The binder covers a largely polar, positively charged surface of a MarR family DNA-binding transcriptional regulator from the Terrabacteria group, spanning helices, a strand and neighboring loops. It is a 67-residue minibinder that meets this surface with two helices.

Target sequence: MDKAGTYVSVLMRQLNLFFGHELAEVEITASELMYLSQLYDRDGLTQEEMAAVITVDKAATTRTIQGMEKKGLVRREAHEENYRAKRVYLTDKAKNAAPRIRELQKKWVDFITQDMTQKEAEIFAAQLKKMAQRAKEINQ

Starting binder: GKLTPEEKEAALNFLAEEIFILEGQAFEVEKAEKAGKLTPEEAKAKQRALNREINFLLRELNKVDNQ

A model of the two together, with the target as the first chain:
């Protein structure tokens, strides 16, 4: 177990390299993909809701969302009176990228789990999610 | 005057962090209203004040970013 941190670091660096390369043509960074993935699951999230899933500093969250807004990937709530917390919505540009992103996510997961059975891969994913939740808790 | 790259980055991070904190407060007001701890009128007043400040800071963030 003393090398688990090394392997997590290797996975993170290789994931960033893979998605950074594959998404360059659509001008989506690996960091931006973390936020977009949350919105693909449920559109109209607040910054607080997205940050709660992604363990990031406050300034990084706001600046990443600002950058995506400038690229036309997301919009902040602009059509209603602001009687509730601002929400971030996917644009058509981001929605049009979703099939390619899902394809790449599947390719990545299939490749890194290719030596696992379906059951082993499901257990691995569930345990990894629990570990990510604990890692956020220890830094609170 | 014009900011150095380091001053620009520091200002962007300061403004971005303040915006995040205020948007978090707006989310807390929304939750408090849903929980019945605030009336709709109290929540509306708080949200309006927060959104004015957030919008001001977003404009400042964009001004600094475009220098």
């Amino acid at each position: 177990m003393d090398k688990a941190g090394t392997y997590v670091s290797v996975l993170m660096r290789q994931l960033n390299l893979f998605f950074g390369h594959e998404l360059a043509e659509v001008e989506i960074t690996a960091s931006e993909l973390m936020y977009l993935s949350q919105l693909y699951d449920r559109d109209g999230l607040t910054q607080e809701e997205m940050a709660a899933v992604i363990t990031v500093d406050k300034a990084a969250t706001t600046r990443t969302i600002q950058g995506m807004e400038k690229k036309g990937l997301v919009r902040r709530e602009a059509h209603e009176e602001n009687y509730r917390a601002k929400r971030v919505y996917l644009t058509d540009k981001a929605k049009n990228a979703a099939p390619r992103i899902r394809e790449l996510q599947k390719k990545w997961v299939d490749f890194i789990t290719q030596d696992m059975t379906q059951k082993e891969a499901e257990i691995f994913a569930a345990q990894l999610k629990k570990m990510a939740q604990r890692a956020k808790e220890i830094n609170q | 005057g014009k900011l150095t790259p380091e001053e620009k980055e520091a200002a962007l991070n300061f403004l971005a962090e303040e915006i995040f904190i205020l948007e978090g407060q707006a989310f807390e007001v929304e939750k408090a209203e849903k929980a019945g701890k605030l009336t709709p009128e109290e929540a509306k007043a708080k949200q309006r004040a927060l959104n004015r400040e957030i919008n001001f800071l977003l404009r400042e963030l964009n001004k600094v970013d475009n220098q």

All structures and binding effects described here are predicted by computation, and none is measured. Each mutant is made from the current lead, initially the starting binder, and its edit is kept only if it scores higher.

## Mutant 1: L12I

Problem: Leu12, in the binder's first helix, rests against target Arg63. How does its isomer fare in L12I?

Solution: The mutant scores below the current lead. Ile12 still touches Arg63, but binder Asn13 loses target Ala59. Branching nearer the backbone may suit this helix less well.

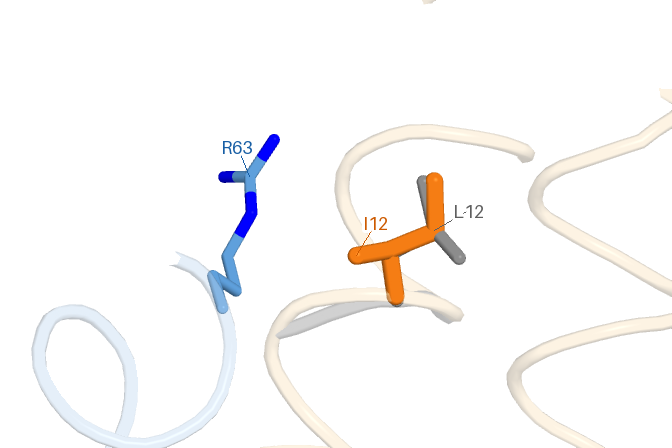
L12I beside target Arg63, with the old side chain gray, the new one orange and target residues blue. Only one of the repeated predictions is pictured each time, with dashes for its possible hydrogen bonds; a bond that most other predictions lack is treated as absent in the text.

## Mutant 2: Q47F

Problem: Gln47, in the binder's second helix, lies against target Tyr83 and Arg84. What does Q47F do?

Solution: The calculation favors it, and it becomes the current lead. Phe47 keeps both partners, and its flat ring probably fits better against the tyrosine ring and the long arginine side chain.

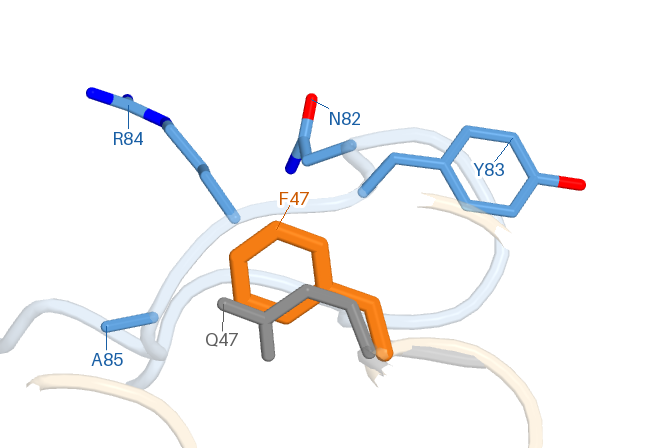
Q47F with target Asn82, Tyr83, Arg84 and Ala85.

## Mutant 3: F20E

Problem: Binder Phe20, in the first helix, touches target Gln47, Glu48, Ala51, Lys58 and Thr61. Does the acid introduced by F20E suit this patch?

Solution: The edit is disfavored. Glu20 packs only against Lys58 and sits near target Glu48, where like charges probably repel.

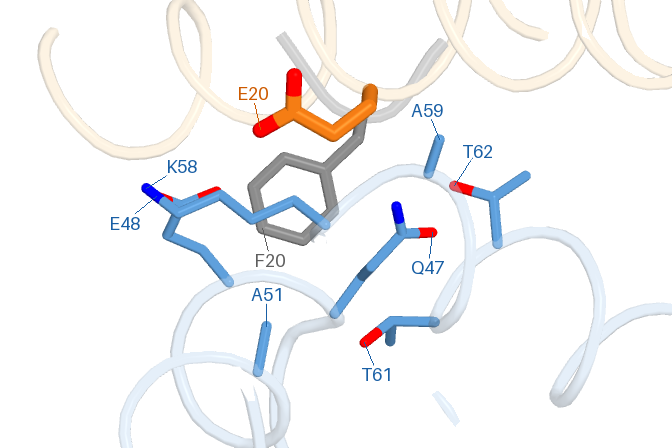
F20E with target Gln47, Glu48 and Lys58.

## Mutant 4: E30N

Problem: In the binder's first helix, Glu30 forms a salt bridge with target Arg87 and a hydrogen bond to the backbone of target Ala85. What follows from E30N?

Solution: It scores far below the current lead, and the binder cannot be placed reliably. Shorter and uncharged, asparagine probably cannot maintain these links to the loop.

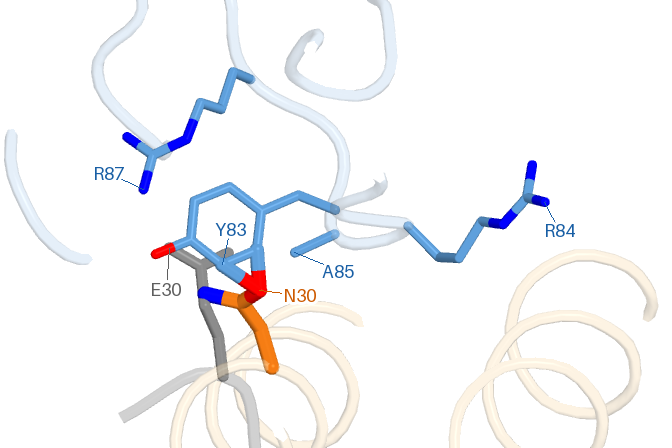
E30N with target Ala85 and Arg87.

## Mutant 5: A26K

Problem: Binder Ala26, in the first helix, sits against target Ala85. How does the long, positive side chain of A26K compare?

Solution: The calculation strongly disfavors it. Lys26 keeps Ala85 and bonds to the backbone of target Arg84, which also pairs with binder Glu33. However, binder Glu23 loses its bonds to target Gln47 and Arg76, and binder Phe27 loses target Glu49. The added bulk may displace the helix.

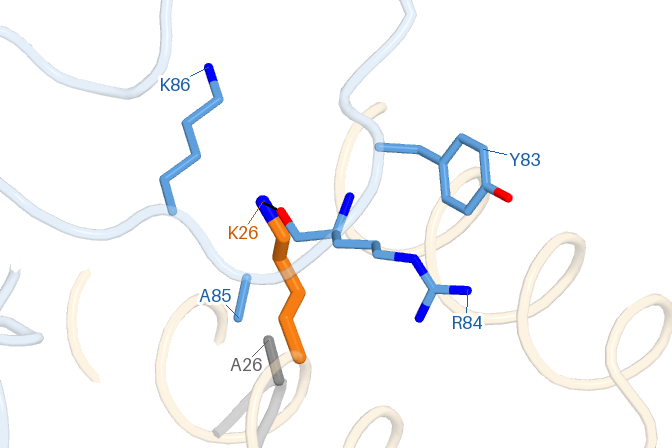
A26K with target Arg84 and Ala85.

## Mutant 6: E9D

Problem: Glu9, early in the binder's first helix, forms a salt bridge with target Arg63. Does shortening it through E9D matter?

Solution: The mutant scores level with the current lead, so Glu9 stays. Aspartate makes the same bridge, suggesting that either acid has enough reach.

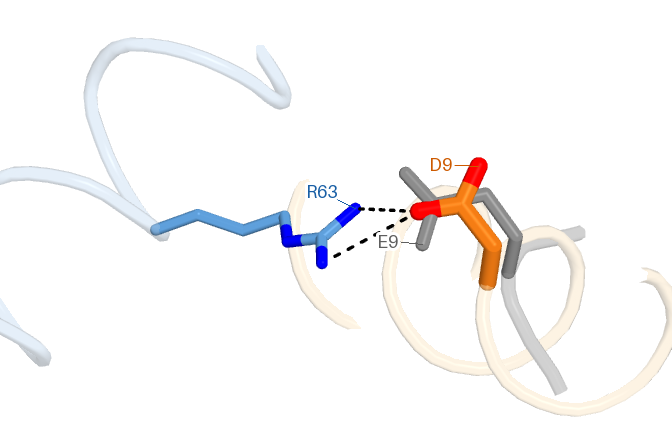
E9D with target Arg63.

## Mutant 7: F20Y

Problem: Binder Phe20 lies on the patch around target Glu48 and Lys58. What happens when F20Y adds a hydroxyl?

Solution: The result falls below the current lead. Tyr20 keeps most partners but loses Glu48, and binder Glu23 loses its hydrogen bond to target Gln47. The larger side chain may be harder to accommodate.

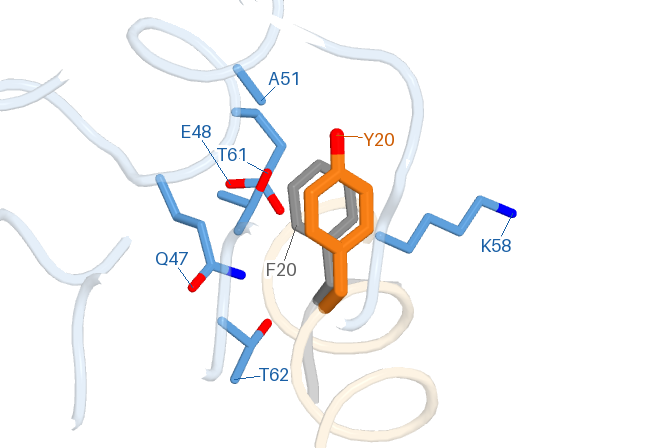
F20Y with target Gln47, Glu48 and Lys58.

## Mutant 8: F27D

Problem: Phe27, in the binder's first helix, covers target Thr46, Glu48, Glu49 and Ala85. How does F27D fare?

Solution: It is disfavored by the calculation. Asp27 gives up that packing and brings negative charge near Glu48, both likely costs. Binder Glu30 and Lys44 also lose contacts with target Ala85 and Tyr83, respectively.

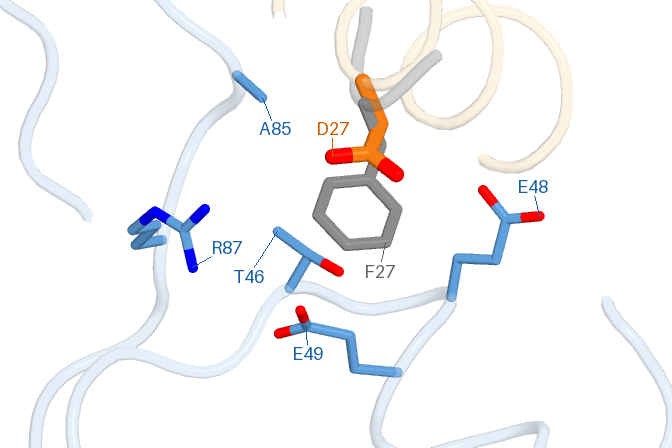
F27D with target Thr46, Glu48, Glu49 and Ala85.

## Mutant 9: F20A

Problem: The ring of binder Phe20 spans target Gln47, Glu48, Ala51, Lys58 and Thr61. What if F20A leaves only a methyl group?

Solution: This mutant scores above the current lead and replaces it. Ala20 touches only Lys58, and binder Asn13, Ala16 and Glu17 each lose a contact, so contacts do not explain the gain. Alanine may avoid crowding and charge repulsion while stabilizing the helix.

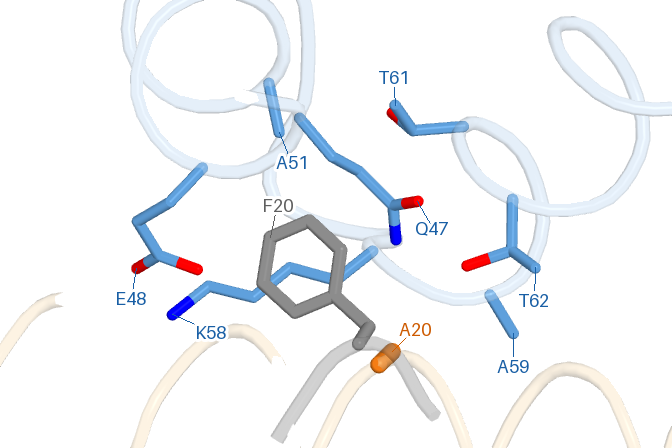
F20A with target Gln47, Glu48 and Lys58.

## Mutant 10: N62S

Problem: Asn62, in the binder's second helix, hydrogen-bonds to target Gln66. What is the effect of N62S?

Solution: The calculation is indifferent, and Asn62 stays. Ser62 only grazes Gln66, suggesting that this hydrogen bond contributes little.

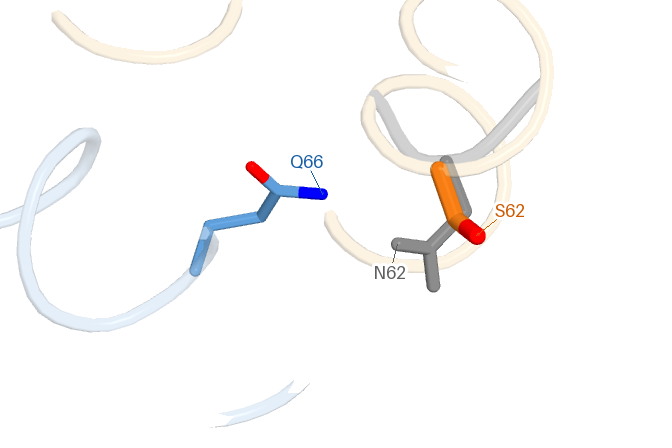
N62S with target Gln66.

## Mutant 11: A20H

Problem: Binder Ala20 now touches only target Lys58. Does the polar ring of A20H suit the site?

Solution: The mutant scores far below the current lead. His20 also touches Lys58, so the contacts offer no explanation. A preference for a small, helix-forming residue would fit all the variants here.

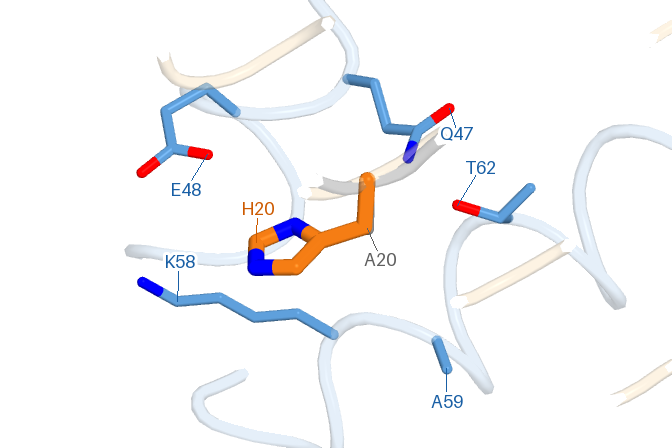
A20H with target Glu48 and Lys58.

## Mutant 12: I54F

Problem: Ile54, in the binder's second helix, leans on target Lys86. What does a ring do in I54F?

Solution: It is strongly disfavored. Phe54 adds target Arg76, and binder Asn51 gains a hydrogen bond to Lys86. Yet binder Glu30 loses target Ala85 and Arg87, and binder Phe27 loses target Glu49. The ring may lever the first helix away from these partners.

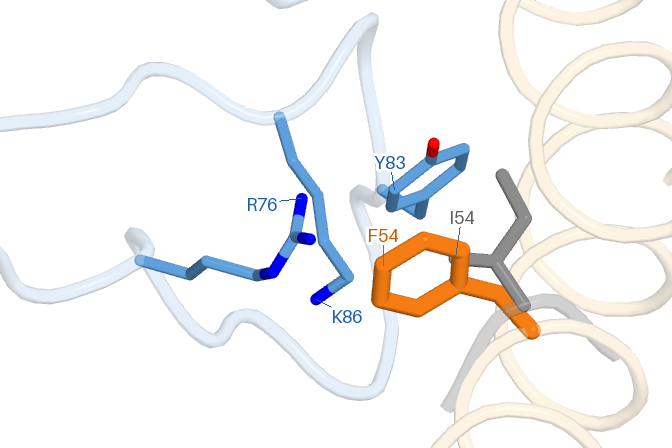
I54F with target Arg76 and Lys86.

## Mutant 13: R48L

Problem: Binder Arg48, in the second helix, rests on target Tyr83. How does the nonpolar replacement R48L compare?

Solution: The two score about the same, so Arg48 stays. Leu48 touches target Tyr83 and Glu80, and binder Arg52 gains a salt bridge to Glu80. These additions seem to bring little net benefit.

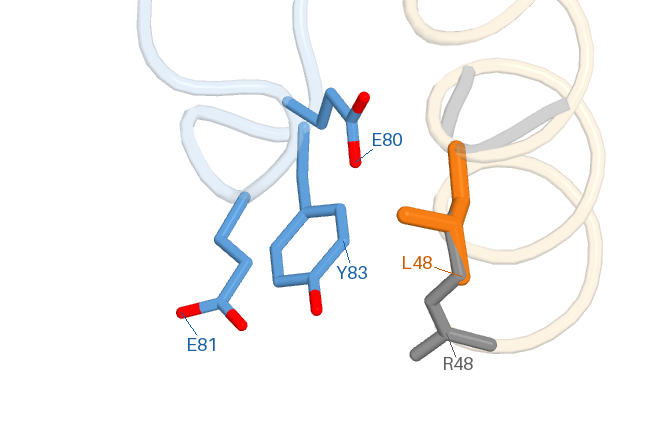
R48L with target Glu80 and Tyr83.

## Mutant 14: L61V

Problem: Leu61, late in the binder's second helix, lies against target Gln66. What comes of shortening it with L61V?

Solution: The calculation heavily disfavors the edit. Val61 still meets Gln66, but binder Asn62 and Asn66 lose hydrogen bonds to target Gln66 and Lys70, and binder Ala16 loses target Ala59. Valine's shorter reach and weaker helix preference may unsettle this end.

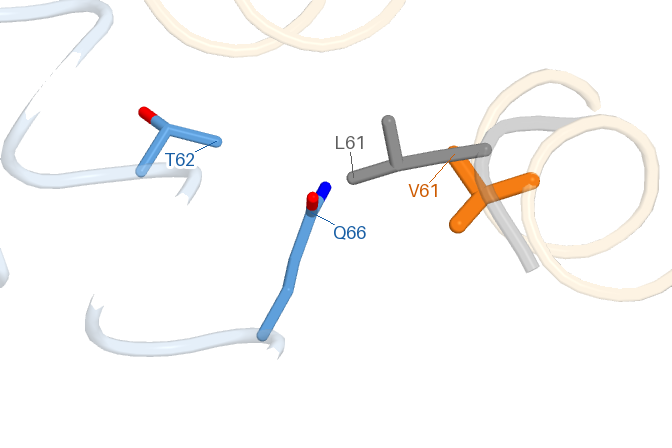
L61V with target Thr62 and Gln66.

## Mutant 15: A26Y

Problem: Binder Ala26 meets target Ala85 with a methyl group. How does an aromatic ring fare in A26Y?

Solution: It scores far below the current lead. Tyr26 adds target Arg84, but binder Glu30 loses its links to the loop and binder Phe27 loses target Glu49. As with lysine, there is probably too little room.

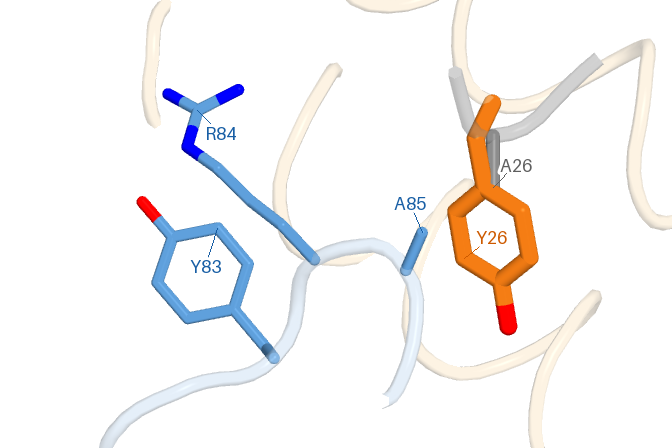
A26Y with target Tyr83, Arg84 and Ala85.

## Mutant 16: E23I

Problem: In the current lead, Glu23 of the first helix rests against target Gln47. What does the hydrophobic edit E23I do?

Solution: The mutant is strongly disfavored, and no dependable binding arrangement emerges. Glu23 pairs with target Arg76 in some of the other models, so its charge may matter.

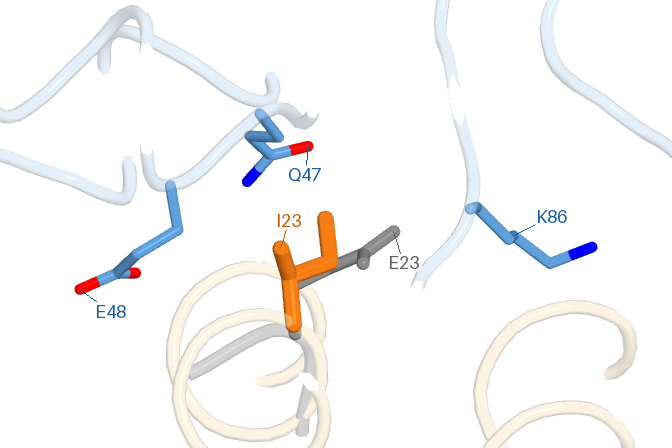
E23I laid onto the earlier design's pose, with target Gln47, Glu48 and Lys86.

## Mutant 17: L61Y

Problem: Binder Leu61 contacts target Gln66. What comes of enlarging it with L61Y?

Solution: Favored by the calculation, this mutant becomes the current lead. Tyr61 reaches target Arg63 as well as Gln66. Binder Leu58 now meets Gln66, and binder Ala16 regains a backbone hydrogen bond to target Thr62. The longer reach probably helps seat both helices.

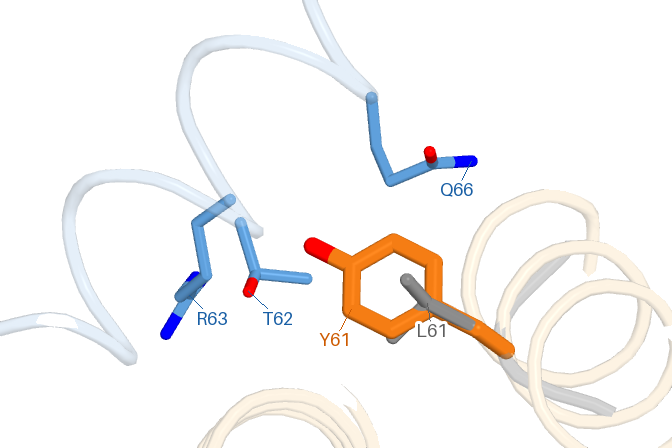
L61Y with target Thr62, Arg63 and Gln66.

## Mutant 18: N55Y

Problem: Asn55, in the binder's second helix, hydrogen-bonds to target Lys86. How does N55Y fare?

Solution: It scores far below the current lead, leaving the binder's placement uncertain. The bulky ring may break that bond and crowd the loop.

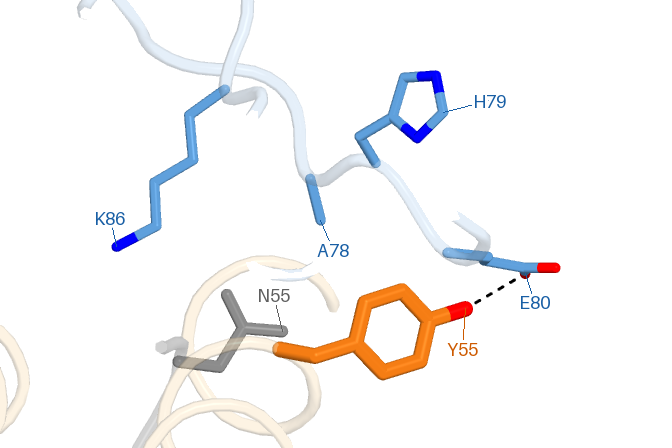
N55Y with target Ala78, His79, Glu80 and Lys86.

## What the target wants

The best design carries Q47F, F20A and L61Y. It scores far above the start, and its interface is predicted with confidence.

Final binder: GKLTPEEKEAALNFLAEEIAILEGQAFEVEKAEKAGKLTPEEAKAKFRALNREINFLLREYNKVDNQ

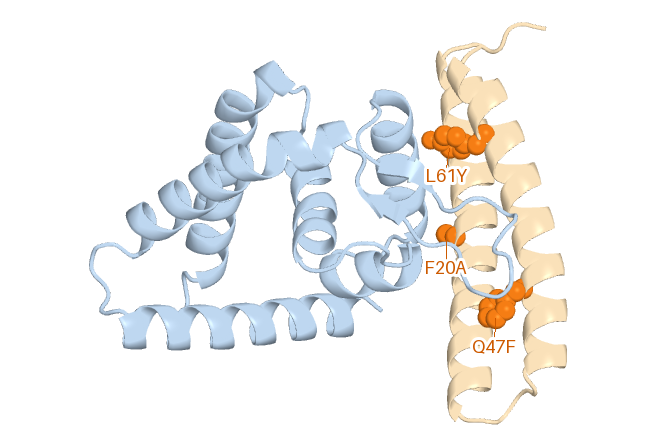
The final complex, with the target pale blue, the binder pale orange and side chains that differ from the start as orange spheres.

On the binder's first helix, the predictions favor glutamates at 23 and 30, facing target Arg76 and Arg87, and phenylalanine at 27, over target Glu48 and Glu49. They prefer alanine at 20 and 26, and leucine over isoleucine at 12.

On the second helix, they favor aromatic rings at 47, against target Tyr83 and Arg84, and at 61, against target Arg63 and Gln66. Binder Ile54 and Asn55 are preferred to rings beside target Lys86. Binder positions 9, 48 and 62 tolerate the replacements tried.

The predictions argue against acids at binder positions 20 and 27, near target Glu48, against valine at 61, and against extra bulk at 20, 26, 54 or 55. Added contacts are disfavored where they come at the expense of the salt bridges made by binder Glu23 or Glu30.